# Tuning a nanobody against an ABM domain-containing protein

The target was an ABM domain-containing protein: MAKVTLKGFILVPESELEIIKSELIIHKLLTLEEPGCITFDVTENSENPFRFDVYEEFIDKSTFEYHQARVKASHWGKITVHIERYYEIVD

The starting binder was a 117-residue nanobody: QLQLVESGGGLVQAGGSLRLSCTASGSVGAYGWFRQGPGKEREFVASINVVYGTTYYVDSVKGRFTISRDNAKNTLYLQMNSLKSEDTAVYYCAAGGWDRGRENLHWGKGTRVTVSS

Predicted structure:
């Protein structure tokens, strides 16, 4: 089984910065409890406060797909449906 | 280091109620309650966004459990009503916030809830 790595960033509108930052905490808690999640890191970009750098690792493709489905159905997924995502996935 | 201390667990008959508490040693951005039943993975129960007060529940507890907080005491509550044997678990408080551009997450040691029929 091949590890799946996701890295990239999201761009958050200024008007949503505080709600997104607070909801990221809950999103990380839920993601780290998923079977097969190895790493879930989100950091504020030091030069652009509206950019959040994302790094995720899952043990295989099936656990990554489970994660994507859970996120899409979650509150986090609903409030971020419009957020620009710039991801690279390596499996 | 942020500290989280849960209390309020115990033995209760099905249909009964318990209120769990979690006291944080400092300010946090969000709270969650999680539980781990016998032989099961830890699962999400409820969360509250400190900034906006918005609450979220897993479907199996909706209408029976209420998450709330006391602003002055840095204390999170989980009111559990109409308890079922399926609710038997160790309940964990979790909290997190942003520190120097990174999310820091913290977990309590848990409090045991046993629901007997």
């Amino acid at each position: 089984m091949a590890k799946v790595t996701l890295k990239g960033f999201i761009l958050v509108p200024e008007s949503e910065l505080e709600i997104i930052k607070s909801e990221l905490i809950i999103h990380k808690l839920l993601t780290l409890e998923e079977p097969g999640c190895i790493t879930f890191d989100v950091t504020e970009n030091s030069e652009n406060p509206f950019r959040f750098d994302v790094y995720e690792e899952f043990i295989d493709k099936s656990t990554f797909e489970y994660h994507q489905a859970r996120v899409k159905a979650s509150h986090w997924g609903k409030i971020t449906v419009h957020i620009e995502r710039y991801y690279e996935i390596v499996d | 280091q942020l500290q989280l201390v849960e209390s309020g667990g115990g033995l209760v008959q099905a249909g009964g109620s318990l209120r769990l508490s979690c006291t944080a040693s400092g300010s946090v951005g969000a709270y969650g309650w999680f539980r781990q039943g016998p032989g099961k993975e830890r699962e999400f129960v409820a969360s509250i966004n400190v900034v906006y007060g918005t609450t979220y529940y897993v479907d199996s507890v909706k209408g029976r459990f209420t998450i709330s907080r006391d602003n002055a005491k840095n204390t999170l509550y989980l009111q559990m009503n109409s308890l079922k044997s399926e609710d038997t678990a160790v309940y964990y408080c979790a909290a997190g916030g942003w520190d120097r551009g990174r999310e820091n997450l913290h977990w309590g040691k848990g409090t045991r809830v046993t629901v007997s029929s």

All structures and binding changes here were computed, and none was checked by experiment. Numbering runs sequentially along each chain, not by an antibody scheme.

The nanobody lay along a helical stretch of the target, roughly Glu18 to Glu33. Its Phe34, Phe44 and Trp107 gathered around target Leu29, Leu30 and Glu33, and its Arg42 formed a salt bridge with that glutamate. Binder Asn49 hydrogen-bonded to target Ser22 and Glu23, while the CDR3 loop reached across to the target strand carrying Val42 to Glu44. Each round was compared with the reference, meaning the best design up to that point.

## Round 1: N49Q+R102Y+L105F

Besides Asn49 and its hydrogen bonds, this replaced binder Arg102, which rested on target Thr43, and Leu105, which lay against target Lys28 and Leu29. For binding, the combination presumably made the nanobody far inferior to the reference. No reliable complex emerged, and the blame cannot be assigned to any single mutation.

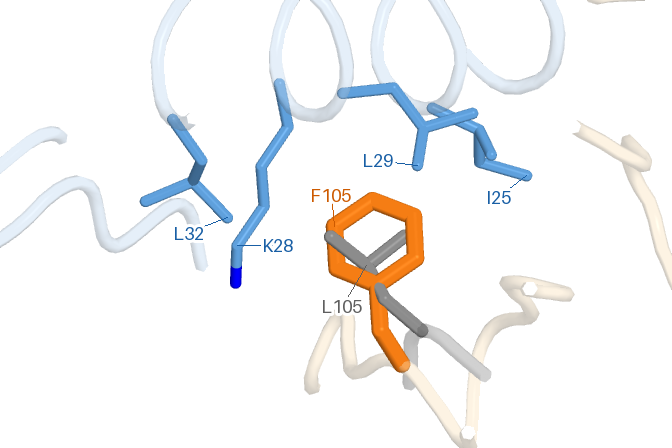
L105F near target Ile25, Lys28, Leu29 and Leu32, with the old side chain gray, the new one orange and the target's residues blue. In every panel, a dashed line is a polar contact in that particular model; only those that persist from model to model count as bonds in the text.

## Round 2: A30Y

The methyl group of binder Ala30 sat against target Ile25 and Ile26. In the predictions, the A30Y variant performed far worse than the reference. Its placement was uncertain, but a phenol ring may simply be too large this close to the helix.

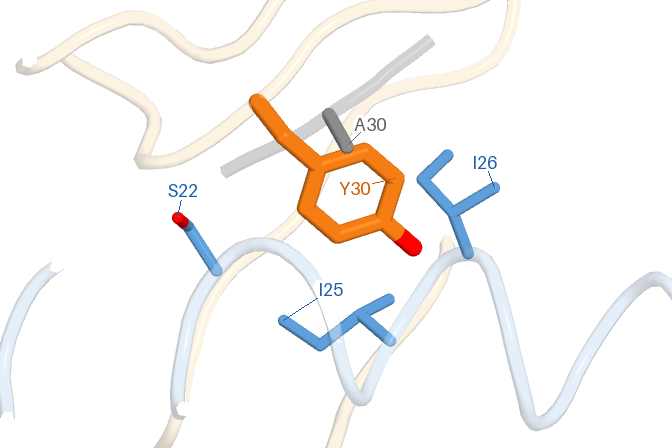
A30Y beside target Ser22, Ile25 and Ile26.

## Round 3: W98R

Binder Trp98 spanned helix and sheet, contacting target Lys21, Leu24, Ile25, Val42, Thr43 and Phe52 and hydrogen-bonding to the Lys21 backbone. With W98R, binding would probably be severely compromised. The variant had no dependable binding geometry. Arginine can donate hydrogen bonds, but it is likely a poor substitute for a broad indole on this largely nonpolar patch.

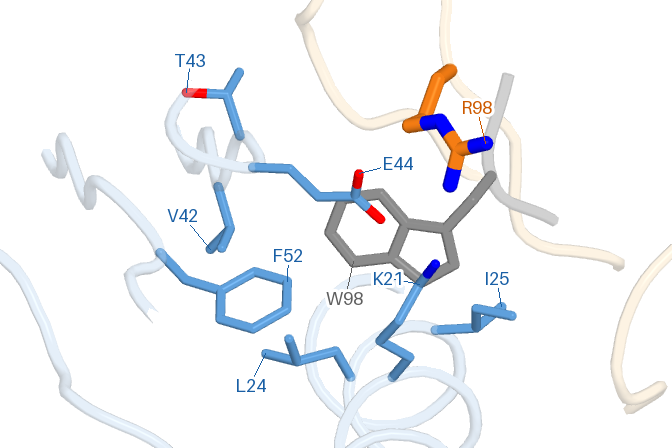
W98R laid onto the earlier design's pose, with target Lys21, Leu24, Ile25, Val42 and Phe52.

## Round 4: A30F

This put phenylalanine in place of binder Ala30, next to target Ile25 and Ile26. The variant was predicted to bind more weakly than the reference. Phe30 found no lasting contact. Binder Tyr31, Asn49 and Val50 picked up interactions, but Tyr56 left target Ile26, and Glu103 lost its contacts with target Leu24 and the Ile25 backbone. As with tyrosine, bulk seems the likely problem.

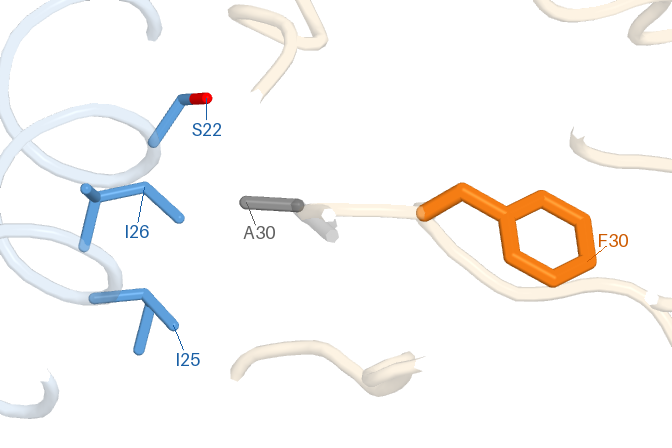
A30F beside target Ser22, Ile25 and Ile26.

## Round 5: G96A+W98R+E103D

Binder Gly96 grazed target Ile25, and Trp98 bridged helix and sheet. Binder Glu103 lay against target Leu24 and Lys28 and hydrogen-bonded to the Ile25 backbone. With all three mutated, the hold was expected to loosen greatly. The complex could not be modelled convincingly. W98R had been damaging alone and could account for this, so little can be concluded about Asp103.

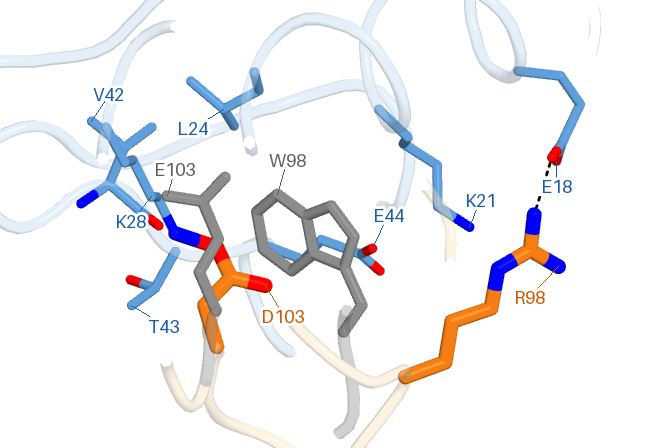
W98R and E103D among target Glu18, Lys21, Leu24, Lys28 and Val42 to Glu44.

## Round 6: G101Y

Binder Gly101 shared a backbone-to-backbone hydrogen bond with target Glu44. G101Y likely made the nanobody a looser binder than the reference. Its new contacts could not be trusted, but glycine may permit a loop shape that brings the two backbones together.

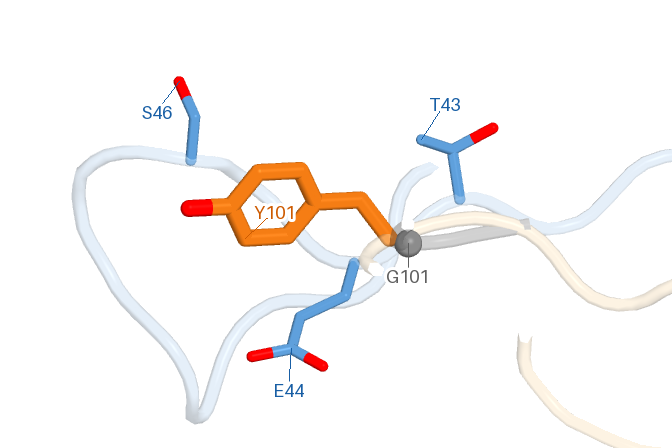
G101Y near target Thr43, Glu44 and Ser46.

## Round 7: G96A

Here binder Gly96, which only brushed target Ile25, was changed alone. In predicted binding, G96A was inferior to the reference. No clear docking arrangement explained why, though even a methyl group might crowd or reshape the base of CDR3.

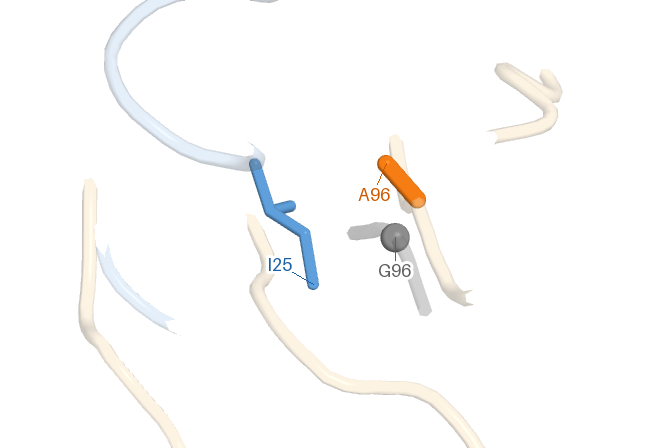
G96A next to target Ile25.

## Round 8: I48Q+V51L+L105D

In the binder, Ile48 hardly reached target Ile26, Val51 touched target Ser22, and Leu105 covered target Lys28 and Leu29. The variant performed better than the reference in the predictions, and all three mutations were carried forward.

Gln48 had no consistent target partner, Leu51 reached target Glu18, and Asp105 kept the leucine's contacts while adding a salt bridge to target Lys28. Binder Glu103 also paired with that lysine and settled against target Ile25, whereas binder Tyr56 lost target Glu23 and Ile26. The charge pairing looks attractive, but this round could not show which mutation helped.

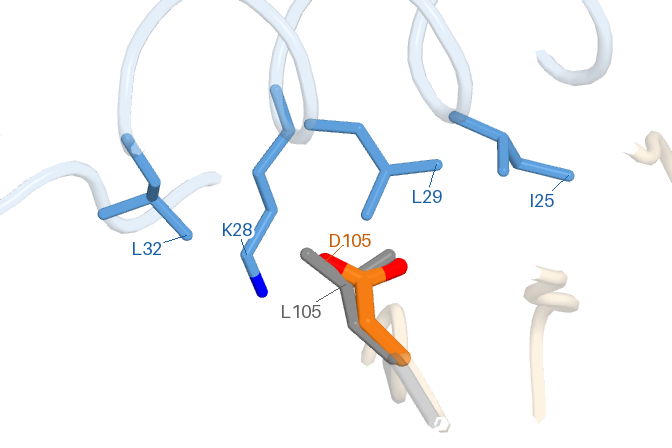
L105D near target Ile25, Lys28, Leu29 and Leu32.

## Round 9: D105L

Binder Asp105, touching target Leu29 and salt-bridged to Lys28, went back to leucine. Binding would probably be about unchanged, so the reference kept aspartate. Leu105 touched both residues without the salt bridge. Elsewhere, binder Arg42 gained contact with target Glu33, while hydrogen bonds to target Glu23 and Lys28 disappeared. This suggests that the previous gain came from I48Q, V51L or both.

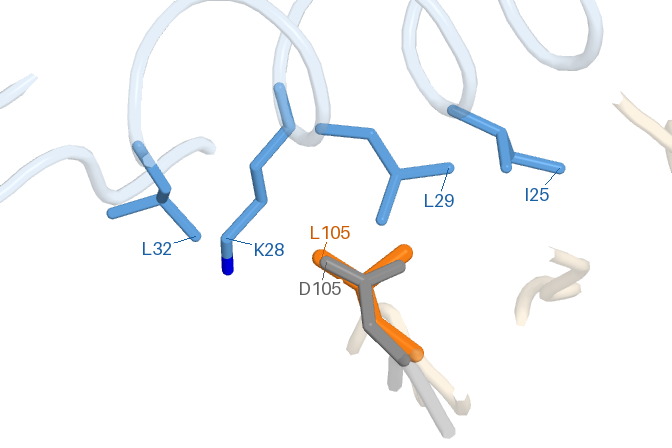
D105L near target Ile25, Lys28, Leu29 and Leu32.

## Round 10: G97D

Binder Gly97 made only glancing contact with target Ile25. The G97D variant was computed to bind much more weakly than the reference and could not be placed reliably. A carboxylate beside isoleucine, or the loss of glycine's backbone freedom, could be responsible.

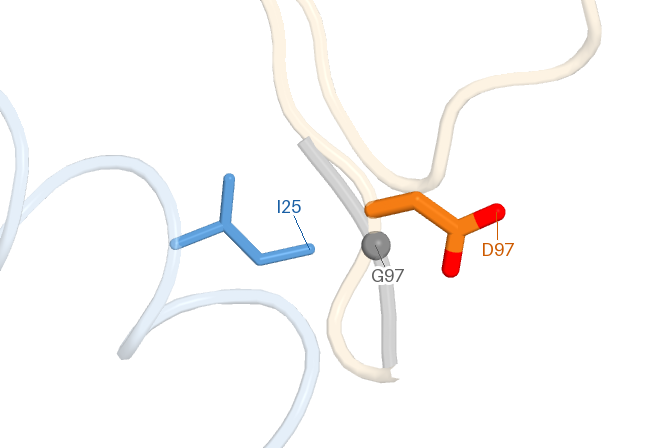
G97D next to target Ile25.

## Round 11: E103I

Binder Glu103 now leaned on target Ile25 and held Lys28 through a salt bridge and a backbone hydrogen bond. With E103I present, the hold was predicted to tighten greatly, and this variant became the reference.

Ile103 kept the backbone bond and nestled among target Leu24, Ile25, Lys28 and Val42, while binder Tyr56 regained its hydrogen bond to target Glu23. Burying that hydrophobic patch was probably worth more than the salt bridge, since charged groups pay a price for shedding water.

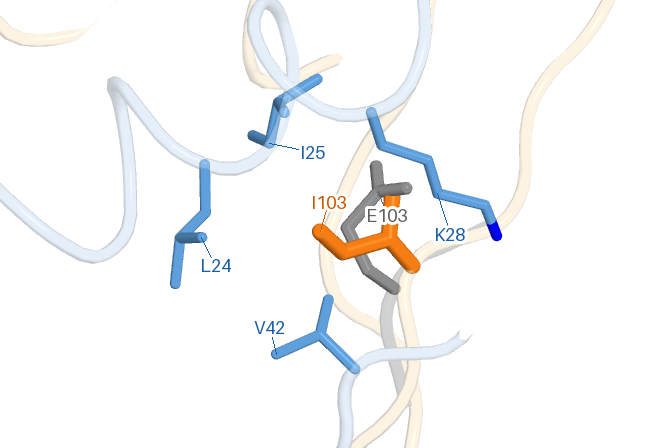
E103I among target Leu24, Ile25, Lys28 and Val42.

## Round 12: W98R

In this reference, binder Trp98 had its original contacts plus target Glu44. W98R likely made the nanobody a far looser binder. The pose shifted, with Arg98 touching target Leu32 and hydrogen-bonding to the backbones of Leu32, Cys37 and Ile38. Binder Arg102 lost target Thr43, and binder Ile103 lost target Leu24. The new polar bonds apparently could not repay the lost packing.

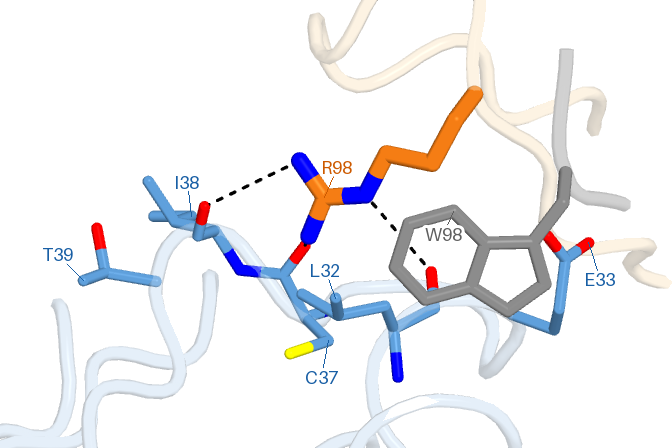
W98R with the old binder laid onto the new pose, near target Leu32, Glu33, Cys37, Ile38 and Thr39.

## Round 13: W98L

Leucine next replaced binder Trp98 between the target's helix and sheet. For binding, W98L presumably left the nanobody far inferior to the reference. Leu98 merely skimmed target Lys21 and Glu44, although binder Leu51 gained contact with target Glu18 and Ile103 gained a backbone bond to target Val42. Hydrophobicity alone seems insufficient without the indole's reach and hydrogen-bond donor.

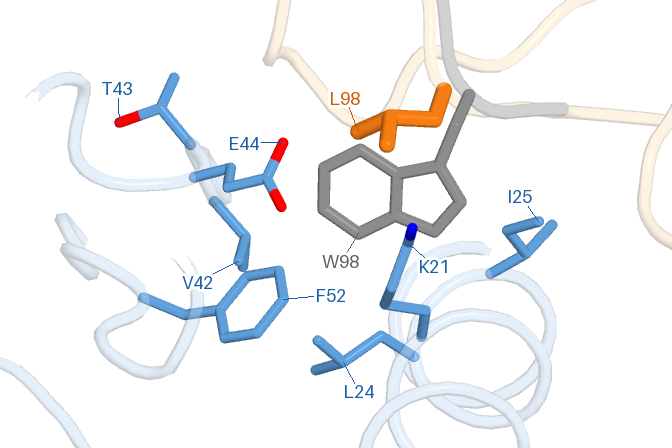
W98L with target Lys21, Leu24, Ile25, Val42 to Glu44 and Phe52.

## Round 14: S47T+G96E+I103Y

Binder Ser47 rested on target Ile26, Gly96 brushed target Ile25, and Ile103 filled the patch around target Leu24 and Val42. The variant performed far worse than the reference in the predictions and gave no credible complex. Crowding around CDR3 is plausible, but the individual effects could not be separated.

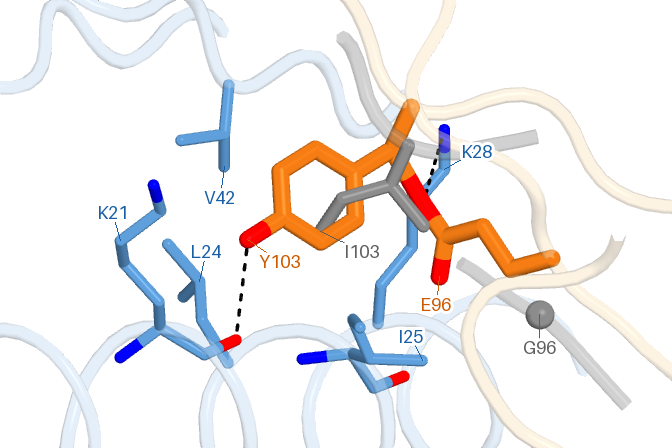
I103Y and G96E near target Lys21, Leu24, Ile25, Lys28 and Val42.

## Round 15: A95M

Binder Ala95 scarcely met target Leu29. With A95M, binding would probably be compromised. Met95 made no persistent contact with the target, and the contacts do not explain the decline.

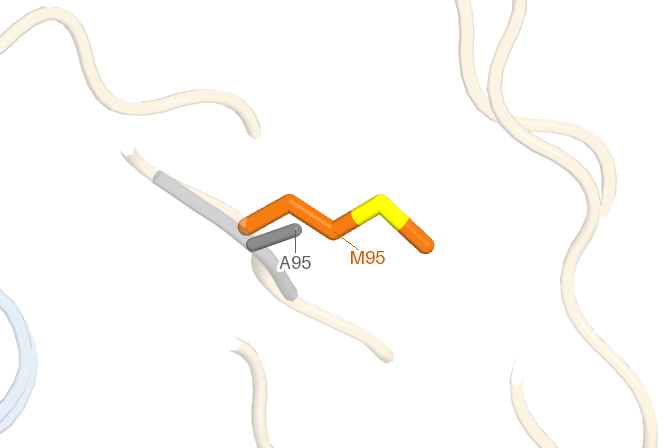
A95M, with no target residue close enough to be drawn.

## Round 16: A94V

Binder Ala94 sat against target Leu29. The A94V variant was predicted to bind more weakly than the reference. Val94 still touched that leucine, but binder Tyr52 lost a hydrogen bond to the backbone of target Ile19. The branched side chain may have nudged the nanobody out of position.

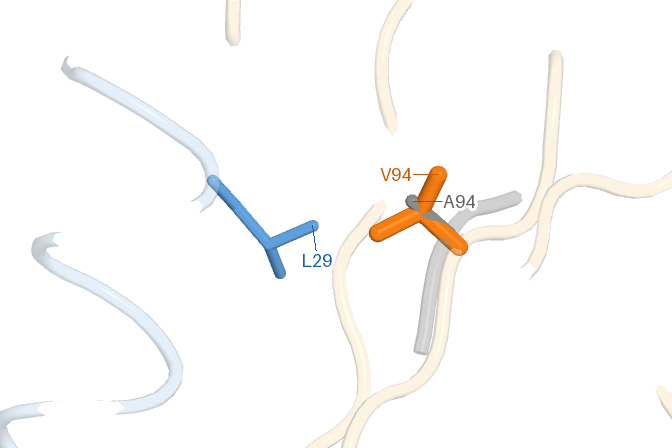
A94V against target Leu29.

## Round 17: D105L

In the Ile103 background, the only contact of binder Asp105 was its salt bridge to target Lys28. With D105L, the hold was expected to tighten, and the mutation was kept. Leu105 lay against both target Lys28 and Leu29. In round 9 aspartate had already supplied that packing, which may be why the same swap was neutral then and helpful here.

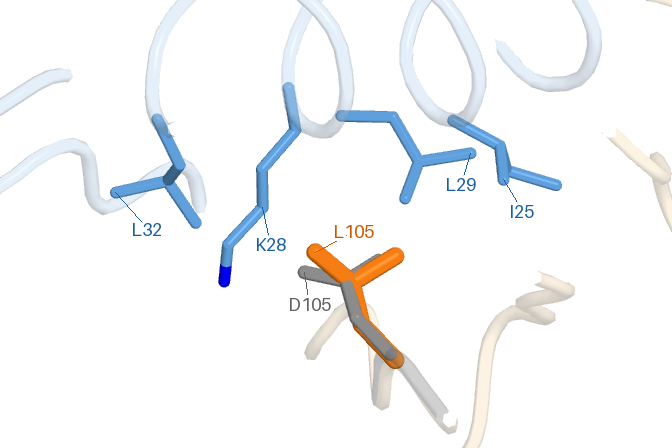
D105L beside target Ile25, Lys28, Leu29 and Leu32.

## The best design and what the target wants

The best design carried I48Q+V51L+E103I, with Leu105 restored, and was predicted to bind far better than the start: QLQLVESGGGLVQAGGSLRLSCTASGSVGAYGWFRQGPGKEREFVASQNVLYGTTYYVDSVKGRFTISRDNAKNTLYLQMNSLKSEDTAVYYCAAGGWDRGRINLHWGKGTRVTVSS

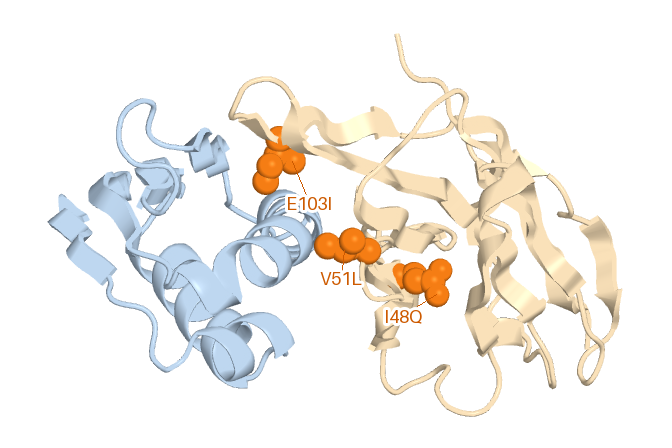
The whole final complex, with the target pale blue, the binder pale orange and the side chains that differ from the start as orange spheres.

The predictions favor nonpolar coverage of the target helix and its junction with the sheet. That means tryptophan at binder position 98 and isoleucine at 103, both over target Leu24, Ile25 and Val42, with leucine at 105 against target Lys28 and Leu29. Binder Gln48 and Leu51 appeared useful as a pair, although neither made a steady target contact in the final model.

Around that core, the favored design kept binder Phe34, Phe44 and Trp107 near target Leu29 and Leu30. Its polar anchors were Arg42 to target Glu33, Asn49 to target Ser22 and Glu23, Tyr52 to the target Ile19 backbone, and Tyr56 to target His75, none of them tested individually.

The predictions also favor keeping binder Ala30, Ala94, Ala95, Gly96, Gly97 and Gly101 small. They argue against aromatic rings at 30, arginine or leucine at 98, and giving up hydrophobic packing for a salt bridge to target Lys28.